Q: The target is the GIY-YIG domain of UvrABC system protein C from Oenococcus oeni.

Target sequence: SQPGSYQMKDKNGKIIYVGKAKNLKNRVRSYFKAEHTGKTAELVANIHDFEFIVTNSDKEAFLLENTLIKRYRPYFNI

Starting minibinder: SEIERAIQKLQNALDEFKAAPEEVTAEMFIDAVDIYVDAMVLIQKKIGDQRLIKLTKKIFRQILRIYRDAVKARNQ

Predicted starting complex, target first:
């Protein structure tokens, strides 16, 4: 219903993860609701800010995500 | 306007967090996340005004900081 790309940032404002979602609200909420382990738990512990860009379709969200990953090379997308 | 009301809801959440930062729960934070996402969707789809996007992000950043501090204090 609200597809788009989201960008998680650390305490210094550096983008540390880029993702996409079909429903941005549900996706962002899940990072703060559920217990996480491993690399995802490490990511959540480092989130100090996040932004998102709403798109008109899942396809646009996918393309935008790819562009942002290539541009910023976020640590947690490796 | 709908956008002004959405931003005001987020500001009200921040004011509530500031009034009793040590009492902020995960459920209160998740509600604030819902308000934030709804506001940002409205701003981006209807206006795309970068000043309103920046303002809304600034408000939520403070909410997130208060919540992170509350969680940290509980884990000590």
């Amino acid at each position: 219903s609200q597809p788009g790309s989201y960008q998680m940032k650390d305490k210094n404002g550096k983008i540390i993860y880029v993702g996409k979602a079909k429903n941005l609200k549900n996706r962002v909420r899940s990072y703060f609701k559920a217990e996480h382990t491993g690399k995802t738990a490490e990511l959540v512990a480092n989130i100090h800010d996040f932004e998102f860009i709403v798109t008109n379709s899942d396809k646009e969200a996918f393309l935008l995500e790819n562009t942002l990953i290539k541009r910023y090379r976020p640590y947690f997308n490796i | 306007s709908e956008i002004e009301r959405a931003i005001q809801k987020l500001q009200n959440a921040l004011d509530e967090f500031k009034a009793a930062p040590e009492e902020v729960t995960a459920e209160m934070f998740i509600d604030a996340v819902d308000i934030y996402v709804d506001a940002m969707v409205l701003i981006q789809k209807k206006i795309g005004d970068q000043r309103l996007i920046k303002l809304t992000k600034k408000i939520f950043r403070q909410i997130l900081r208060i919540y992170r501090d509350a969680v940290k204090a509980r884990n000590q």

All structures and binding outcomes here are computed predictions, not measurements.

The first edit is A26R, in the binder's second helix, where Ala26 has no steady contact with the target. What happens?

A: The edit is predicted to improve binding, and this becomes the working design. Arg26 forms a hydrogen bond to the backbone of target Lys33 and a salt bridge with Glu35. Its length and positive charge probably let it engage a loop that alanine cannot reach.

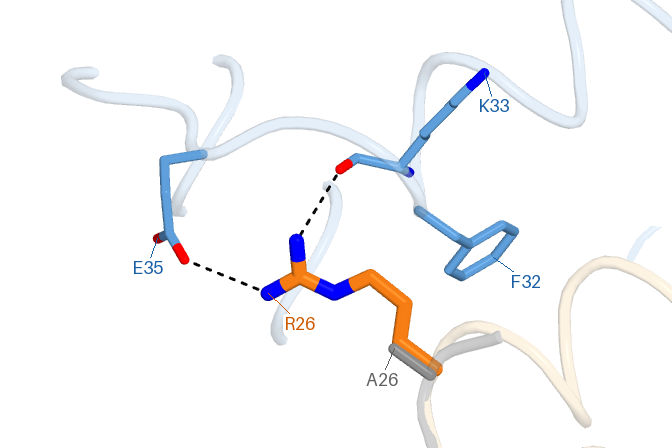
A26R beside target Phe32, Lys33 and Glu35, with the old side chain in gray, the new one in orange and target residues in blue. In every panel, a dashed line is a polar contact in that particular model; the text follows the consensus of the predictions, so the two can differ.

Q: One turn along, binder Ile30 rests against target Arg29, Phe32 and Lys33. What does I30E do?

A: It is predicted to impair binding, so Ile30 stays. Of those neighbors, Glu30 touches only Lys33, and binder Arg26 loses its salt bridge. Despite the positive charges nearby, this spot seems to need hydrophobic packing more than an acid.

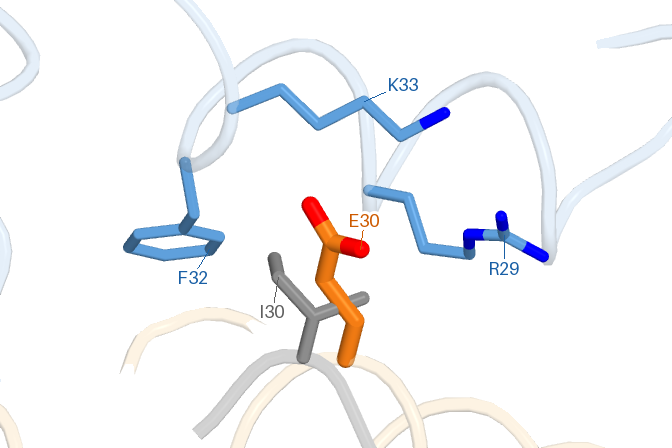
I30E with target Arg29, Phe32 and Lys33.

Q: In the binder's third helix, Arg68 hydrogen-bonds to the backbone of target Ala45 and Ile47, and both touches and hydrogen-bonds to His48. How does R68F fare?

A: Phenylalanine is predicted to impair binding and is set aside. The ring lies against target Phe32, Ile47 and His48 but makes no hydrogen bonds, and binder Tyr36 loses its bond to the backbone of target Phe50. The added packing apparently cannot replace the polar contacts.

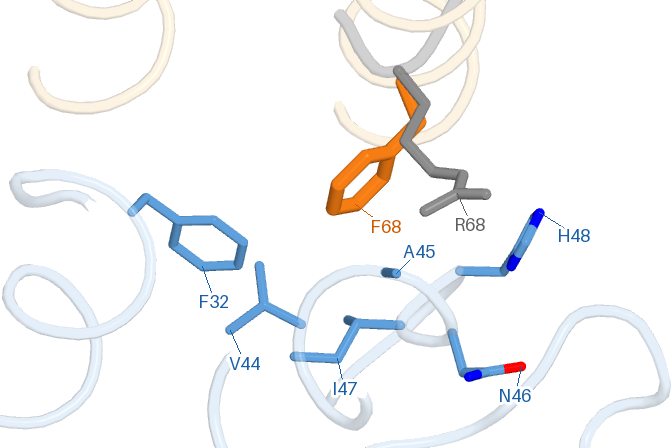
R68F among target Phe32, Ala45, Ile47 and His48.

Q: Binder Phe29, in the second helix, leans on target Phe32. What about F29L?

A: Predicted binding is about the same, and the working design keeps Phe29. Leu29 still meets Phe32, while binder Val33 gains contact with target Arg29 and Phe32. A sizable hydrophobic side chain seems sufficient here, aromatic or not.

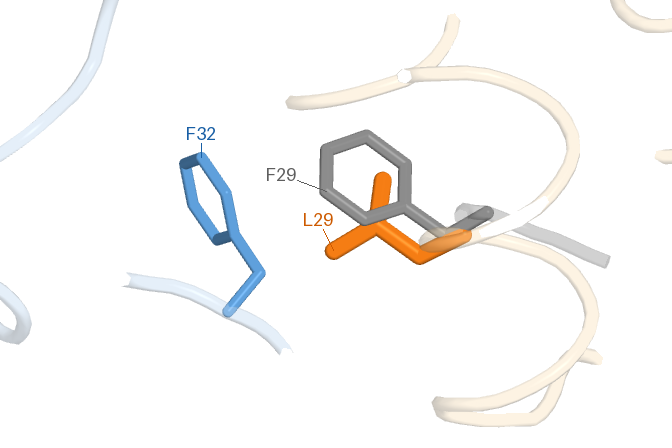
F29L next to target Phe32.

Q: What if R68K replaces the arginine that holds target Ala45, Ile47 and His48?

A: That is predicted to leave binding much as it is, so Arg68 remains. Lys68 preserves the backbone hydrogen bonds to Ala45 and Ile47 and sits against Ile47 and His48. The hydrogen bond to His48 goes, which suggests that the backbone bonds matter more.

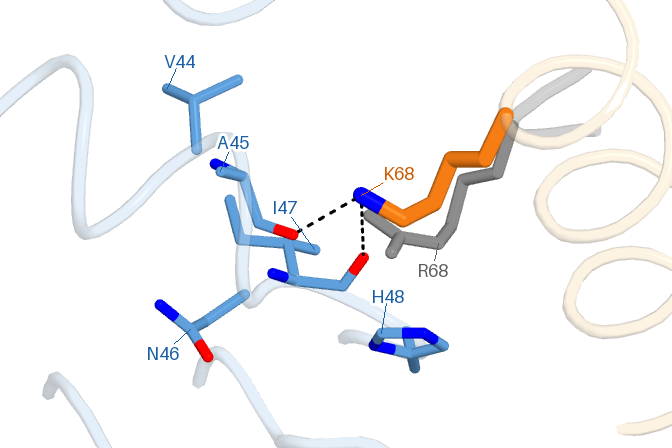
R68K with target Ala45, Ile47 and His48.

Q: And F29A, which removes the binder ring that touches target Phe32?

A: This edit is predicted to impair binding and is dropped. Ala29 has no lasting contact with the target, although binder Arg26, Val33 and Leu64 now touch Phe32. Since leucine is tolerated, the likely problem is lost hydrophobic bulk, for which those neighbors do not compensate.

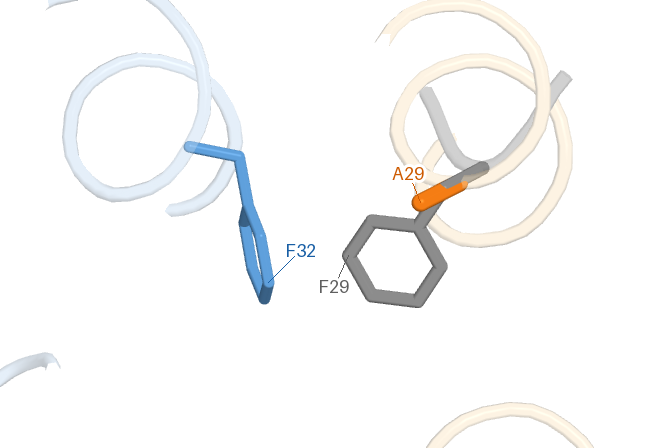
F29A beside target Phe32.

Q: Another design pairs N12K with R68K. Binder Asn12, in the first helix, has no steady target contact, while Arg68 bonds to target Ala45, Ile47 and His48. What is the result?

A: Together they make little difference to predicted binding, and neither is kept. Lys12 also stays clear of the target, and Lys68 again supplies the backbone hydrogen bonds. Elsewhere, binder Leu64 touches target Ile47, and binder Lys57 comes near the similarly charged target Lys9. The outcome agrees with R68K alone.

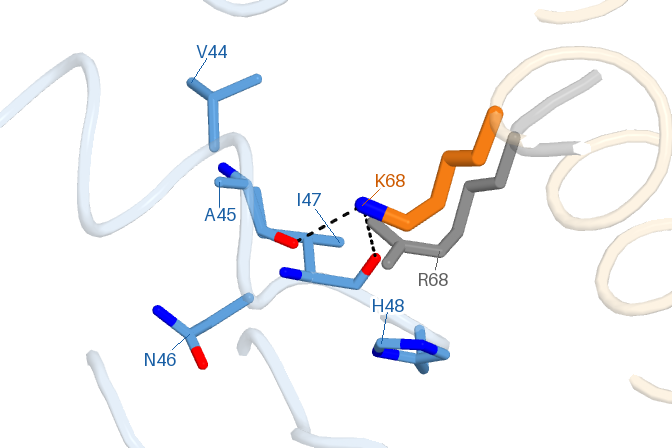
The R68K edit of this pair, near target Ala45, Ile47 and His48.

Q: Asp34, in the binder's second helix, touches target Lys25 and forms a salt bridge with Arg29. What comes of D34G?

A: It is predicted to improve binding and joins the working design. Gly34 only grazes Lys25 and Arg29, while binder Val33 now packs against Arg29. Removing the side chain may let the surfaces settle together. Still, a salt bridge is lost and glycine usually destabilizes helices, so the contacts do not fully explain the gain.

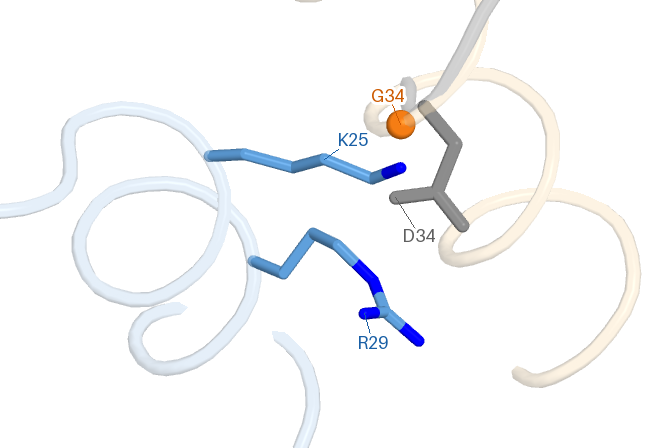
D34G with target Lys25 and Arg29.

Q: In the third helix, binder Lys57 makes a salt bridge with target Glu51, and binder Arg68 bonds to target Ala45, Ile47 and His48. How do K57Y and R68S do together?

A: The pair is predicted to impair binding, so both are discarded. Tyr57 touches target Asp49 and Glu51 and hydrogen-bonds to Asp49, but the salt bridge is gone. Ser68 falls short of the target, and binder Lys45 loses contact with target Gln2. Either edit could be responsible, or both.

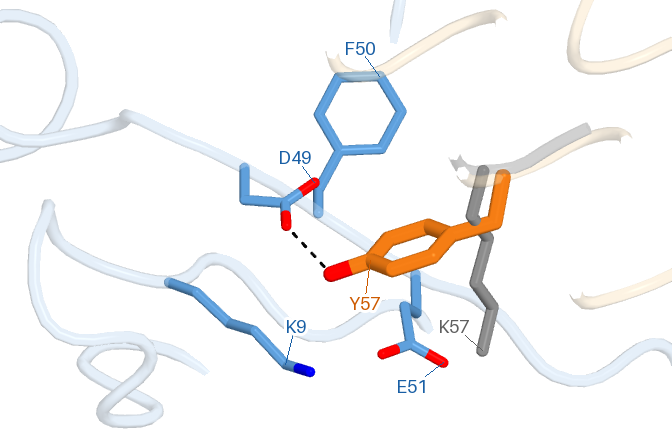
The K57Y edit of this pair, near target Lys9, Asp49 and Glu51.

Q: Binder Val41, in the second helix, sits against target Gln2 and Val54. Does V41I change anything?

A: No appreciable change in binding is predicted, and Val41 stays. Ile41 touches the same residues, so its extra methyl group seems to fit without adding anything useful.

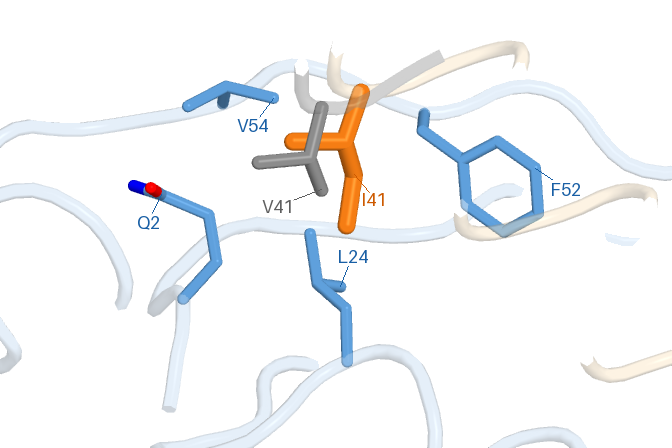
V41I among target Gln2, Leu24, Phe52 and Val54.

Q: What about L64Q, where the binder's third-helix leucine rests on target His48?

A: Predicted binding holds roughly level, so the working design keeps Leu64. Gln64 hydrogen-bonds to the backbone of His48. Meanwhile binder Tyr36 loses its bond to target Phe50, and binder Lys57 and Arg61 lose packing against target Glu51 and Asp49, respectively. The gain and losses may cancel.

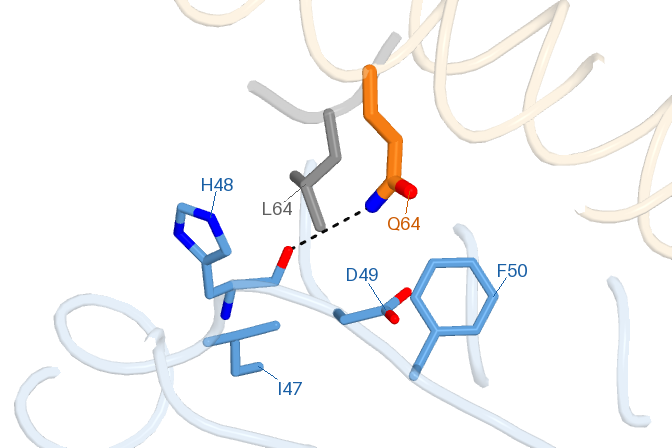
L64Q with target Ile47, His48, Asp49 and Phe50.

Q: R68I puts a branched hydrophobic side chain where arginine bonds to target Ala45, Ile47 and His48. How does it do?

A: Isoleucine is predicted to impair binding and is not carried forward. It touches only His48, and binder Lys45 parts from target Gln2. As with phenylalanine, the likely cost is a side chain that cannot donate hydrogen bonds to the target backbone.

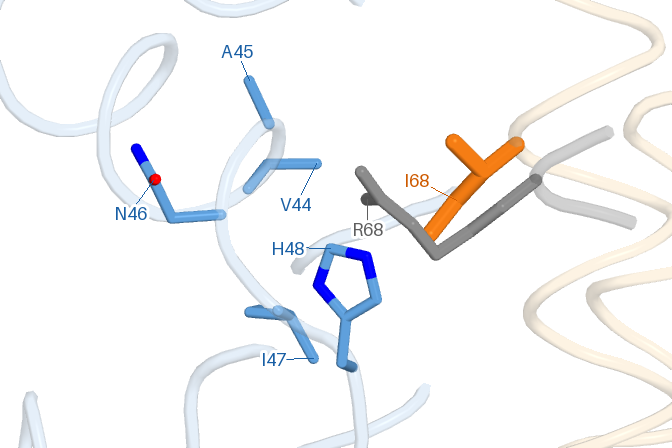
R68I beside target Ala45, Ile47 and His48.

Q: Late in the second helix, binder Gln44 hydrogen-bonds to the backbone of target Phe52 and Val54 and packs against Val54. What does Q44F do?

A: It is predicted to impair binding severely, so Gln44 is retained. Phe44 still touches Val54, but the backbone bonds vanish, as does the bond from binder Arg68 to target His48. A glutamine amide can both donate and accept hydrogen bonds, which suits an exposed strand edge. A ring probably covers those backbone groups without satisfying them.

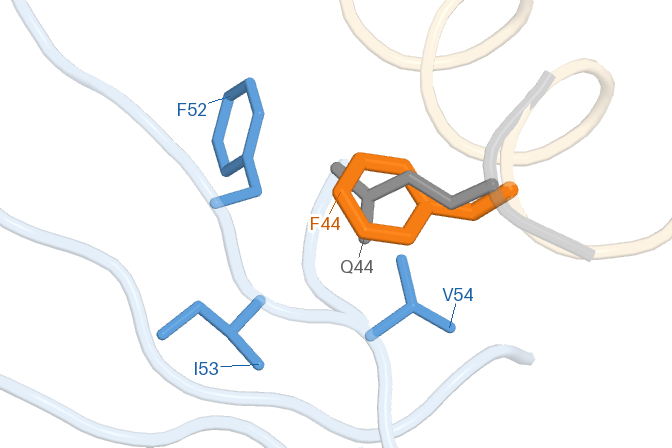
Q44F against target Phe52, Ile53 and Val54.

Q: Binder Lys57 touches target Glu51 and pairs with its charge. What follows from K57R?

A: This edit is predicted to improve binding, and the working design takes it up. Arg57 packs against target Asp49 and Glu51 and forms salt bridges with both. Its broad guanidinium group can span these acids on the same face of the strand, which apparently outweighs being near the positive target Lys9.

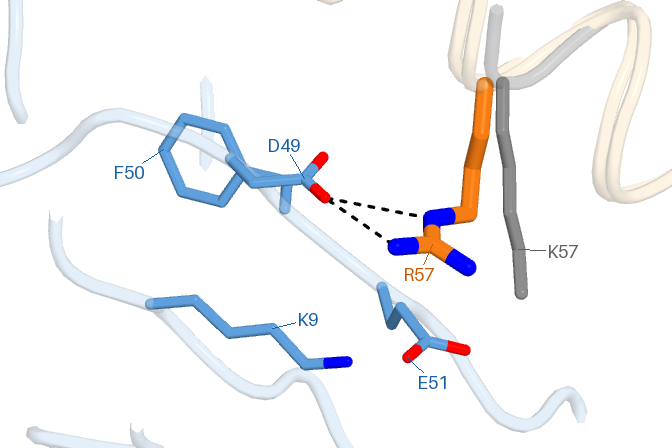
K57R with target Lys9, Asp49 and Glu51.

Q: And R68V, at the binder arginine that reaches target Ala45, Ile47 and His48?

A: Valine is predicted to impair binding, leaving Arg68 in place. Val68 merely brushes Ile47. Short and nonpolar, it probably suffers from the same missing backbone bonds as isoleucine and phenylalanine.

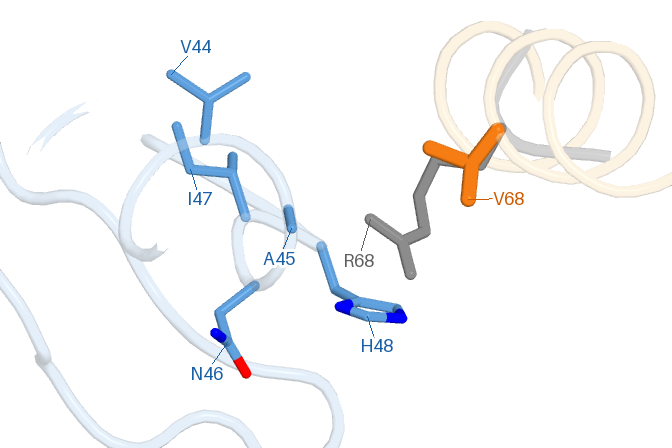
R68V near target Ala45, Ile47 and His48.

Q: V33I and Y36F come together in the second helix. Binder Val33 touches target Val28 and Arg29, while binder Tyr36 bonds to the backbone of target Phe50 and leans on Phe52. What happens?

A: The combination is predicted to improve binding, and both edits enter the working design. Ile33 extends its contacts to target Phe32, and Phe36 gives up the hydrogen bond but packs against both Phe50 and Phe52. The backbone of binder Ile30 gains a hydrogen bond to target Arg29, binder Val37 meets target Val28, and binder Arg68 lets go of target His48. Fuller hydrophobic packing is a plausible cause, though neither edit can be credited separately.

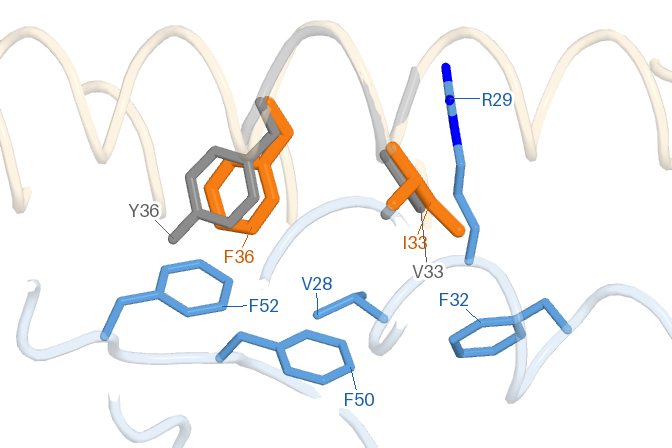
V33I and Y36F among target Val28, Arg29, Phe32, Phe50 and Phe52.

Q: Binder Ile33 now lies against target Val28, Arg29 and Phe32. How does I33L compare?

A: Binding is predicted to be essentially unchanged, and Ile33 stays. Leu33 has the same partners. Binder Gln44 gains contact with target Ile53, while the hydrogen bonds from binder Ile30 to target Arg29 and from binder Arg68 to target Ala45 disappear. Either isomer seems able to fill this space.

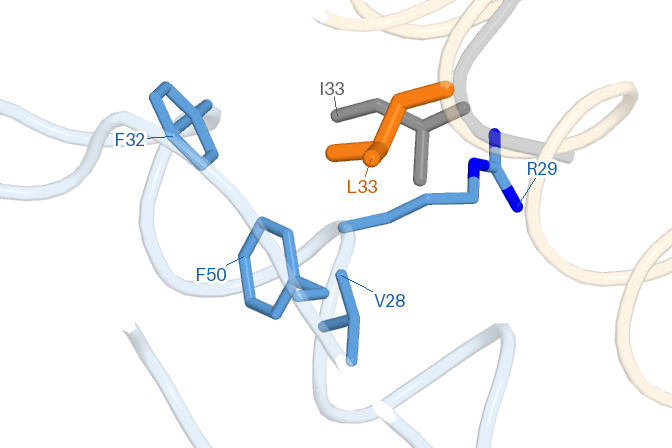
I33L with target Val28, Arg29, Phe32 and Phe50.

Q: In the working design, Arg68 bonds to the backbone of target Val44, Ala45 and Ile47. What does R68H do?

A: It has little effect on predicted binding, so Arg68 is kept. His68 rests on Ala45 and retains the backbone bond to Ile47, and binder Leu64 picks up target Phe32. Like lysine, histidine can donate a hydrogen bond, which may be why both are tolerated.

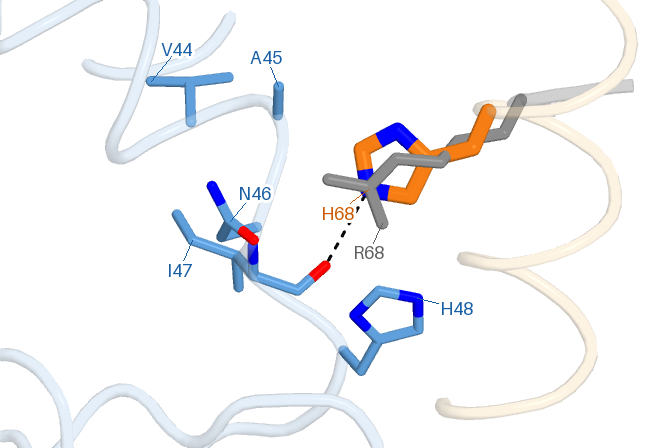
R68H beside target Val44, Ala45 and Ile47.

Q: Binder Arg57 bridges target Asp49 and Glu51, close to Lys9. What about R57G?

A: Glycine here is predicted to impair binding, and Arg57 remains. Gly57 hardly reaches Asp49, and the salt bridges are gone. Binder Phe36, Val37 and Asp38 also lose packing against target Phe50, Val28 and Lys25, respectively, though binder Arg68 regains target His48. Lost charge pairing is the likely cause, perhaps along with a less stable helix.

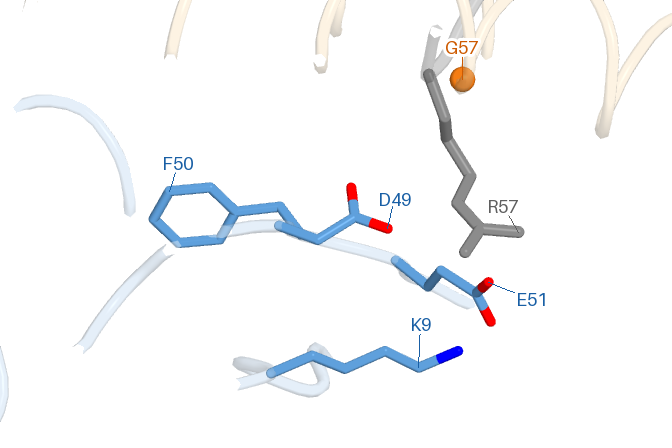
R57G with target Lys9, Asp49 and Glu51.

Q: Which design is best overall?

A: The one carrying A26R, V33I, D34G, Y36F and K57R. Together these edits are predicted to improve binding greatly over the start, and the interface is modelled with confidence.

Its sequence: SEIERAIQKLQNALDEFKAAPEEVTREMFIDAIGIFVDAMVLIQKKIGDQRLIKLTRKIFRQILRIYRDAVKARNQ

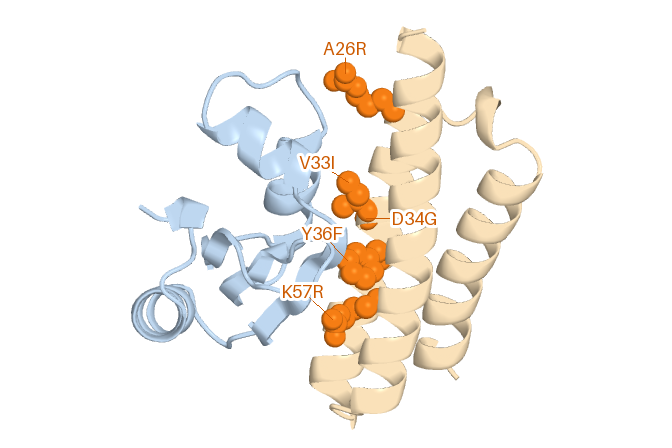
The whole final complex, with the target in pale blue, the binder in pale orange and the side chains that differ from the start as orange spheres.

Q: What does this target want from a binder?

A: The predictions favor a hydrophobic center with polar anchors around it. On the binder's second helix, Phe29, Ile30 and Ile33 cover target Phe32, with leucine acceptable at 29 or 33. Binder Phe36, Val37 and Met40 gather around target Phe52, and binder Phe60 meets target Phe50, though no edit tests positions 37, 40 or 60.

Around that center, they favor glutamine at binder position 44 for the backbone of target Phe52 and Val54, and a donor at 68 long enough to reach the backbone of target Ile47, whether arginine, lysine or histidine. Arginine is favored at binder position 26, facing target Glu35, and at 57, facing target Asp49 and Glu51. At binder position 34, glycine is preferred to aspartate, so a salt bridge is not always worth keeping.

The predictions argue against glutamate at binder position 30, alanine at 29, glycine at 57, nonpolar side chains at 68 and, most strongly, phenylalanine in place of Gln44.